Mutating a minibinder against a ribonuclease P protein

The target is the protein component of ribonuclease P from Bacteroidota: MRTNFRKYERLCSKKYIENLFKKGESFVVYPLRIYLTTAHPVAYTGVQVVFAVPQRNFRKATQRNLLRRRLRESYRNNKQIISNLLYSTHFTIHIGFLYIAKEIENYSSIEEAMIKSLQLIAEKYKNSPIEEK

The starting design is a 69-residue minibinder: NEDIFEIIFEIMLQMLGKEMDAEDEDKYNDLLKKAVKDGDKDSFVKLAKEHFNVDEETAEEYFDILINQ

A model of the two together, with the target as the first chain:
Amino acid sequence: MRTNFRKYERLCSKKYIENLFKKGESFVVYPLRIYLTTAHPVAYTGVQVVFAVPQRNFRKATQRNLLRRRLRESYRNNKQIISNLLYSTHFTIHIGFLYIAKEIENYSSIEEAMIKSLQLIAEKYKNSPIEEK
Amino acid sequence: NEDIFEIIFEIMLQMLGKEMDAEDEDKYNDLLKKAVKDGDKDSFVKLAKEHFNVDEETAEEYFDILINQ
């Protein structure tokens, strides 16, 4: 049985990009750089994600697709770490995962970084639940 | 900066809803980057509409974000 990566979890919103420039944050957990922002929900609450692999470091799309697959799989298998955010009804969290290493890392290295990134995200928002007020 | 371009490019790939051929992905990444570098909004918007299923308003907004960084 597989953990699903649903269509509505894919980041498609132009509002993410606007919010990134206005109030977004970023941090590094090598080989990833993580961009975070929040927005008022329009059509969806919870978490939306995008996985980016820069062409400047990987000129072949086959290399980028391999890394995208590893990023998506590592997120899908570990997104329960941010389960409190996945079901938020008060705002949407937008997460961009950018692959910053210049070599193709193995799955376990990528998954370790994904887990740590998700733990940091969960910690960042643990004390901001609107429902406690 | 180039991180933001790559994020926008990935968002457009997600909006397409199907896998793009590897050669096309490389070609359109290069062409979109060139359009931004040249300040060529019309070319950027045309590429986004024709190859990424992105509507004109959204494509224009993405271009404006990219040119203003």

The site on the target combines a hydrophobic patch around Ile17 and Phe21, strands carrying Tyr35, Ala52 and Leu98, and a basic stretch that includes Arg56, Arg59, Arg64 and Arg68. The binder meets it with helices 1, 2 and 4. Nobody has measured binding here; every structure and outcome is a computed prediction. Each candidate is compared with the parent sequence, the best design up to that point.

1. Asn29, in the binder's helix 2, rests against the target's Gln55. Would mutating Asn29 to Gln weaken binding? No, it is predicted to bind better, and this candidate becomes the parent sequence. Gln29 keeps that contact and adds a hydrogen bond to the target's Arg64, probably thanks to its longer reach. Nearby, the binder's Asp26 gives up a backbone hydrogen bond to the target's Gln55 and settles against Lys60 and Ala61.

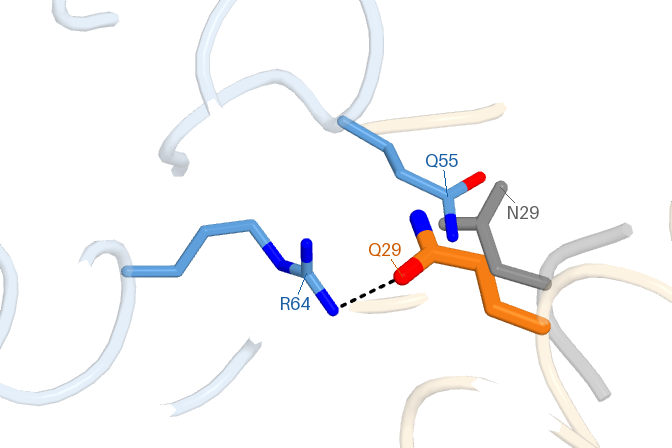
Asn29 to Gln beside the target's Gln55 and Arg64, with the old side chain gray, the new one orange and target residues blue. Dashes in these pictures mark polar contacts in a single prediction; a bond that most other predictions lack is treated as absent in the text.

2. The binder's Ile4 touches the target's Phe21, Glu6 meets Pro54 and the Gln55 backbone, and Asp26 bonds to Arg64 and the Ala61 backbone. Are Ile4 to Ser, Glu6 to Ile and Asp26 to Gln together enhancing, neutral or detrimental? Strongly detrimental, by prediction. Ser4 still reaches Phe21, and Ile6 lies against Ala52, Pro54 and Leu98, but Gln26 trades its former partners for Gln55. The lost salt bridge to Arg64 is a plausible cause, though no mutation is isolated.

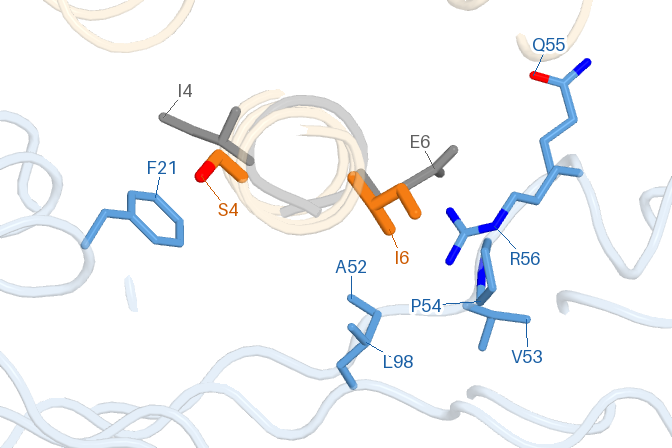
Glu6 to Ile and Ile4 to Ser, with the target's Phe21, Ala52, Pro54 and Leu98.

3. With the binder's Ile4 leaning on the target's Phe21, where does Ile4 to Met alone land relative to the parent sequence? On par in predicted binding, so it is not kept. Methionine touches the same ring, suggesting that either hydrophobic side chain serves.

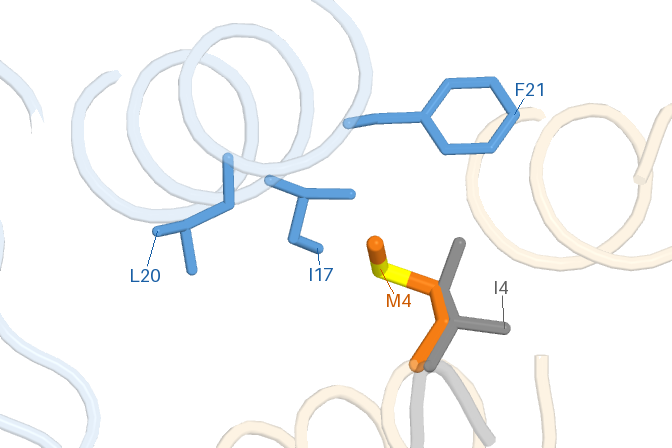
Ile4 to Met near the target's Ile17, Leu20 and Phe21.

4. The binder's Asp3 bonds to the target's Tyr35 and Arg56 and touches Leu98, Phe9 grazes Arg68, and Gln29 contacts Gln55 and Arg64. Is binding lower or higher after Asp3 to Ala, Phe9 to Tyr and Gln29 to Phe? Lower, the prediction says. Ala3 only brushes Phe21, Tyr9 stays marginal, and Phe29 keeps Gln55 but loses the hydrogen bond to Arg64. The missing polar bonds probably matter, though their shares cannot be separated.

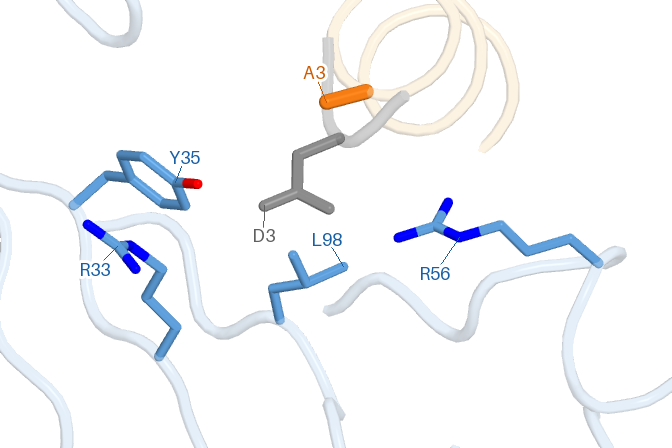
Asp3 to Ala, with the target's Arg33, Tyr35, Arg56 and Leu98.

5. Asn1, at the binder's tip, has no lasting contact with the target. Would Asn1 to Ser bind less well? No, it is expected to bind about as well, and the parent sequence stays. Serine finds no partner either, so the interface presumably feels little of the swap.

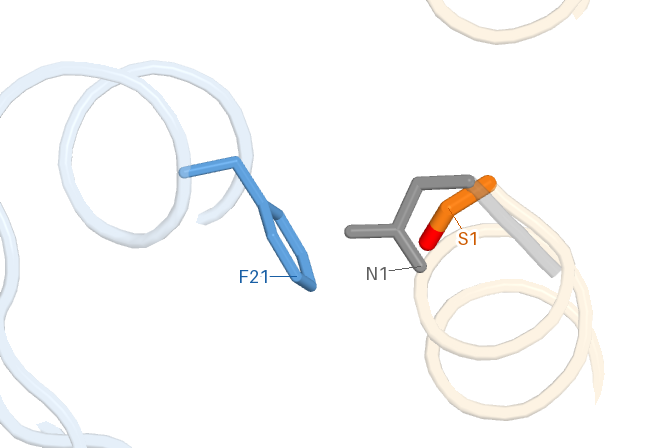
Asn1 to Ser, shown with the target's Phe21.

6. Glu57, in the binder's helix 4, forms a salt bridge with the target's Lys14. How should Glu57 to Met be classified? As neutral for predicted affinity, and it is set aside. Met57 makes no stable contact, so the bridge appears dispensable, perhaps because exposed charges are already well satisfied by water.

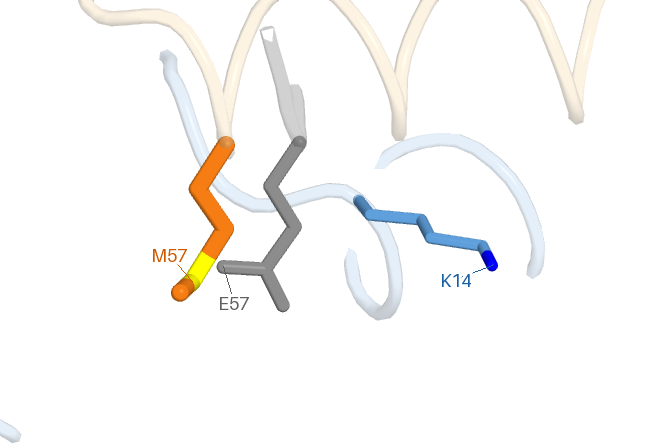
Glu57 to Met, with the target's Lys14.

7. The binder's Glu6 meets the target's Pro54 and the Gln55 backbone, Ile7 touches Phe21 and Tyr35, and Asp55 sits in a loop without a regular partner. Where does a candidate with Glu6 to Thr, Ile7 to Met and Asp55 to Pro land? Above the parent sequence in predicted binding, and all three mutations are carried forward. Thr6 lies against Ala52 and Pro54, Met7 adds Ala52 and Gly96 to its old contacts, and Pro55 stays clear of the target. The binder's Glu10 gains a hydrogen bond to the target's Val53 backbone, while Gln29 loses its bond to Arg64. A closer fit of helix 1 to the strands may explain the gain, but no single mutation can be credited.

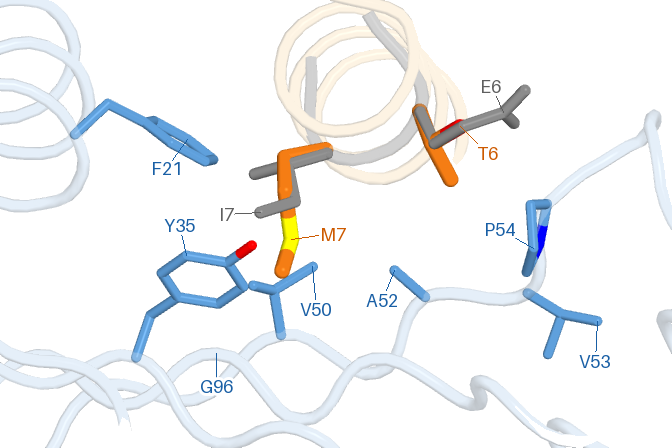
Ile7 to Met and Glu6 to Thr among the target's Phe21, Tyr35, Ala52, Pro54 and Gly96.

8. The binder's Ile4 touches the target's Phe21, and Glu57 skims Arg10. Its Glu10 lies against Phe51 and Ala52 and bonds to Arg68 and the Val53 backbone. Does binding fall or rise after Ile4 to Gln, Glu10 to Lys and Glu57 to Ile? It is predicted to fall sharply. The binder can no longer be placed reliably, so its new contacts are unknown. Repulsion between Lys10 and the target's Arg68 is a reasonable suspect, though the other mutations may contribute.

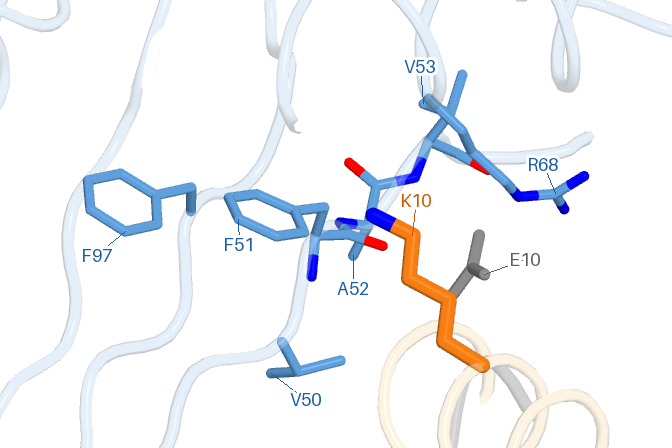
Glu10 to Lys, overlaid on the parent's pose, with the target's Phe51, Ala52, Val53 and Arg68.

9. The binder's Met7 spans the target's Phe21, Tyr35, Ala52 and Gly96, Ile8 touches Ile17, and Thr58 grazes Arg10. Would Met7 to Val, Ile8 to Phe and Thr58 to Asp weaken binding? Yes, the candidate is predicted to bind less well. Val7 retains only Phe21, Phe8 stays on Ile17, and Asp58 gains a salt bridge to Arg10. Valine is probably too short to reach the strands, although crowding by Phe8 could also play a part.

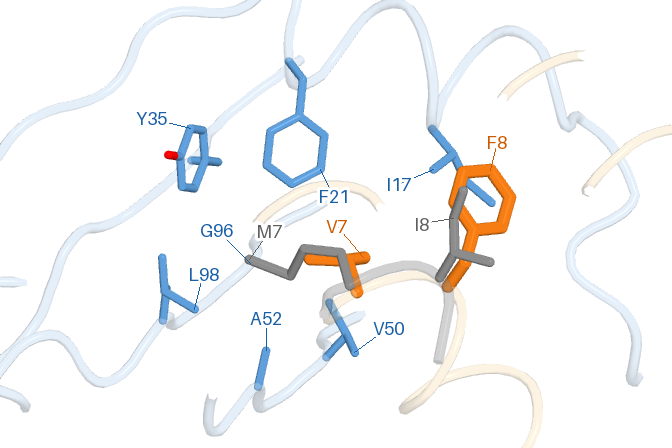
Met7 to Val and Ile8 to Phe, with the target's Ile17, Phe21, Tyr35, Ala52 and Gly96.

10. The binder's Ile11 rests on the target's Ile17, Leu13 brushes Arg68, and Asp26 engages Lys60, Ala61 and Arg64. What is the effect of Ile11 to Tyr, Leu13 to Asp and Asp26 to Ile? Severely detrimental to computed affinity. Tyr11 shifts to Tyr16, Asp13 has no steady partner, and Ile26 only skims Gln55 and Arg64. The binder's Glu10 also loses its close packing with Phe51 and Arg68. Both helices seem disturbed, so the blame cannot be assigned.

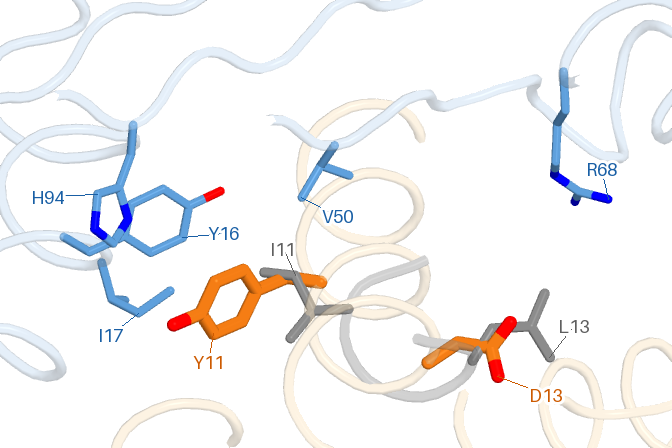
Ile11 to Tyr and Leu13 to Asp, with the target's Tyr16, Ile17, Val50 and Arg68.

11. The binder's Glu2 lies against the target's Arg56. Where does Glu2 to Ala land? Level with the parent sequence in the prediction, so it is not adopted. Alanine hardly reaches Arg56, which suggests that this contact at the helix end contributes little.

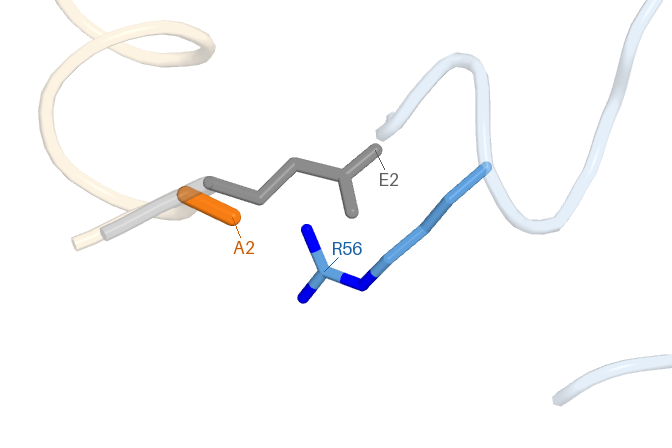
Glu2 to Ala beside the target's Arg56.

12. Lys33, in the binder's helix 2, hydrogen-bonds to the target's Gln55. Is binding lower or higher after Lys33 to Arg? Neither; modelled binding is essentially the same, and lysine stays. Arginine makes the same bond, as might be expected of another long, positively charged donor.

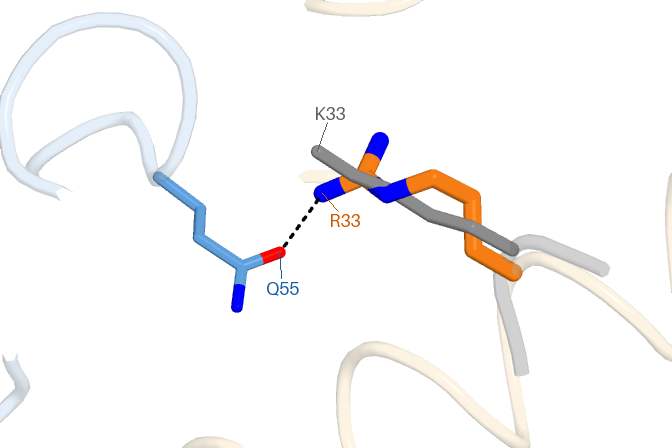
Lys33 to Arg beside the target's Gln55.

13. Ala22, in the binder's helix 2, makes glancing contact with the target's Ala61 and Thr62. Would Ala22 to Leu bind less well? Yes, weaker binding is predicted. Leucine presses against both residues, but the binder's Asp26 loses contact with the target's Lys60, and Asp30 loses its salt bridge to Arg59. The added bulk may nudge helix 2 away from those partners.

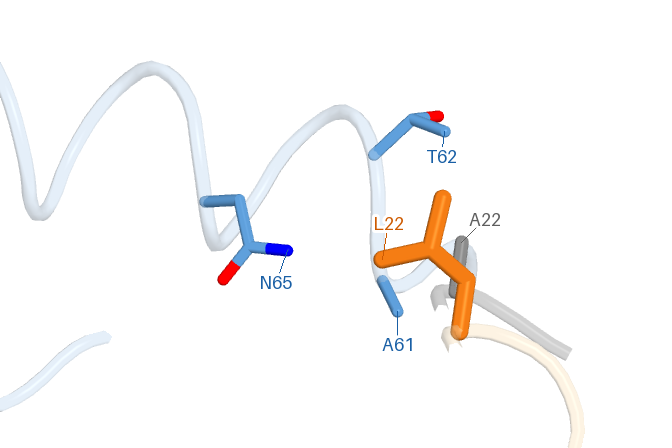
Ala22 to Leu, with the target's Ala61, Thr62 and Asn65.

14. The binder's Thr6 touches the target's Ala52 and Pro54, Glu57 grazes Arg10, and Tyr62 rests on Ile17. How do Thr6 to Tyr, Glu57 to Phe and Tyr62 to Ser rate together? As highly detrimental to predicted binding. Tyr6 leaves Ala52 and meets Pro54, Gln55 and the Arg56 backbone, Phe57 has no lasting contact, and Ser62 merely brushes Cys12. The binder's Glu10 and Ile11 also lose hold of Val53 and Ile17, respectively. Bulk at position 6 and thinner cover over Ile17 could each be responsible.

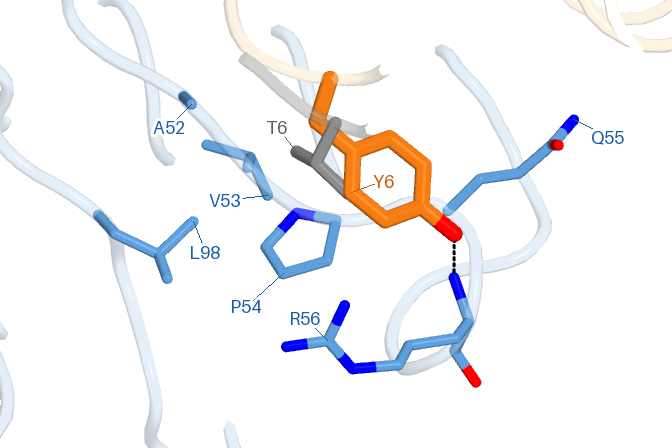
Thr6 to Tyr, with the target's Ala52, Pro54, Gln55 and Arg56.

15. Gln69, at the binder's C-terminus, has no regular partner in the parent sequence. Where does Gln69 to Asn land? On par, as computed, and it is not retained. Asn69 hydrogen-bonds to the target's Lys22, but a bond at a mobile chain end is probably worth little.

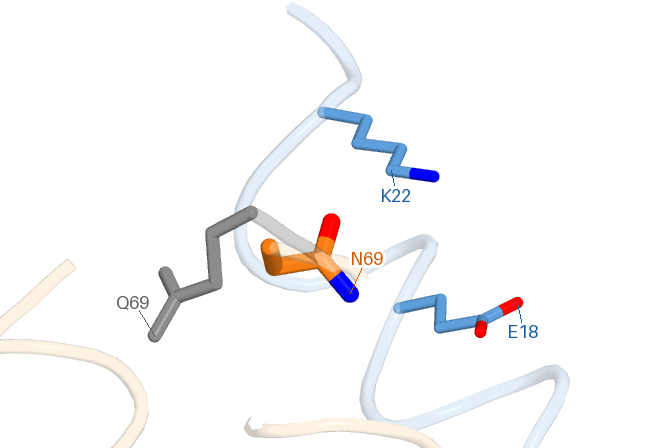
Gln69 to Asn near the target's Glu18 and Lys22.

16. The binder's Asp26 touches the target's Lys60, hydrogen-bonds to the Ala61 backbone and pairs with Arg64. Is binding lower or higher after Asp26 to Met alone? Much lower, by prediction. Methionine makes only faint contacts with these residues, Gln55 and Arg59. This single mutation suggests that the spot needs a short, charged hydrogen-bond acceptor, consistent with the poor showing of the candidates carrying Gln26 or Ile26.

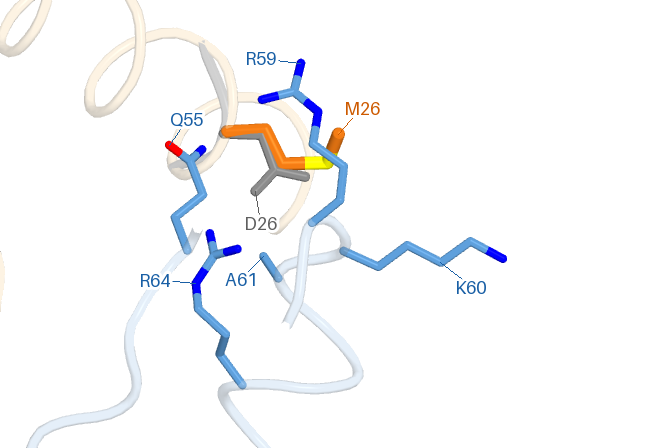
Asp26 to Met among the target's Gln55, Arg59, Lys60, Ala61 and Arg64.

17. The binder's Glu10 sits against the target's Phe51 and Ala52, bonding to the Val53 backbone and Arg68. Would Glu10 to Trp weaken binding? Yes, it is predicted to bind far less well. Tryptophan touches Ala52 and Arg68 but makes neither polar bond, and the binder's Ile11, Asp26 and Asp30 lose contacts too. The large ring apparently cannot replace the carboxylate and may unseat the binder, while the earlier Lys10 candidate also points to a need for the acid.

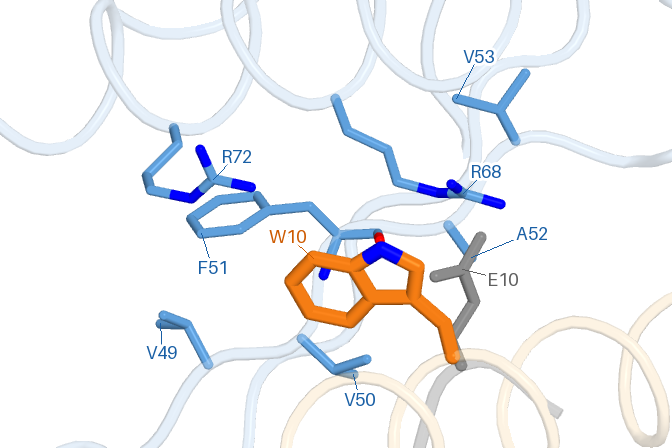
Glu10 to Trp, with the target's Phe51, Ala52, Val53 and Arg68.

The best design overall is candidate 7, which carries Glu6 to Thr, Ile7 to Met, Asn29 to Gln and Asp55 to Pro: NEDIFTMIFEIMLQMLGKEMDAEDEDKYQDLLKKAVKDGDKDSFVKLAKEHFNVPEETAEEYFDILINQ

It is predicted to bind far better than the starting design, and its interface is modelled with confidence.

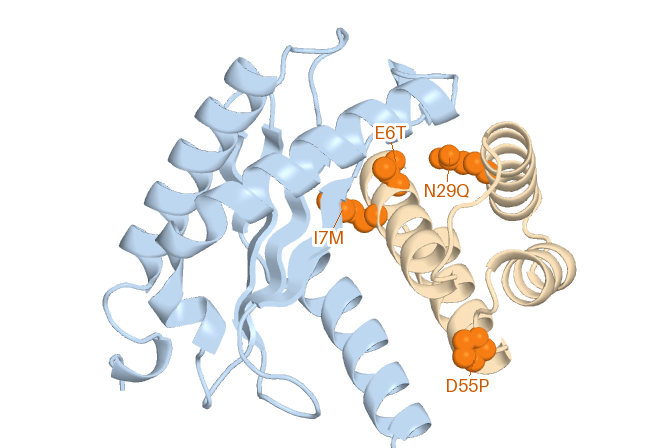
The final complex, with the target pale blue, the binder pale orange and the side chains that differ from the start as orange spheres.

What, then, does this target want from a binder? The predictions most clearly favor two acids: Glu10 facing the target's Arg68 and Val53 backbone, and Asp26 facing its Arg64 and Ala61 backbone. The binder's Glu25 and Asp30 add salt bridges along the same basic stretch, though neither is tested. In helix 2, glutamine is preferred to asparagine at position 29, and lysine or arginine suits position 33.

The predictions also favor hydrophobic cover for the target's Ile17 and Phe21, supplied by the binder's Ile4, Ile8, Ile11, Tyr62 and Ile65. A compact Thr6 and a long, flexible Met7 appear to suit the strands, and Asp3 supplies a hydrogen bond to the target's Tyr35, but the evidence for these comes from combined mutations. Binder positions 1, 2, 57 and 69 tolerate the single changes tried. The things to avoid are removing the acid at position 10 or 26, adding bulk at position 22 and, less certainly, shortening position 7 or 62 or placing a large ring at position 6 or 11.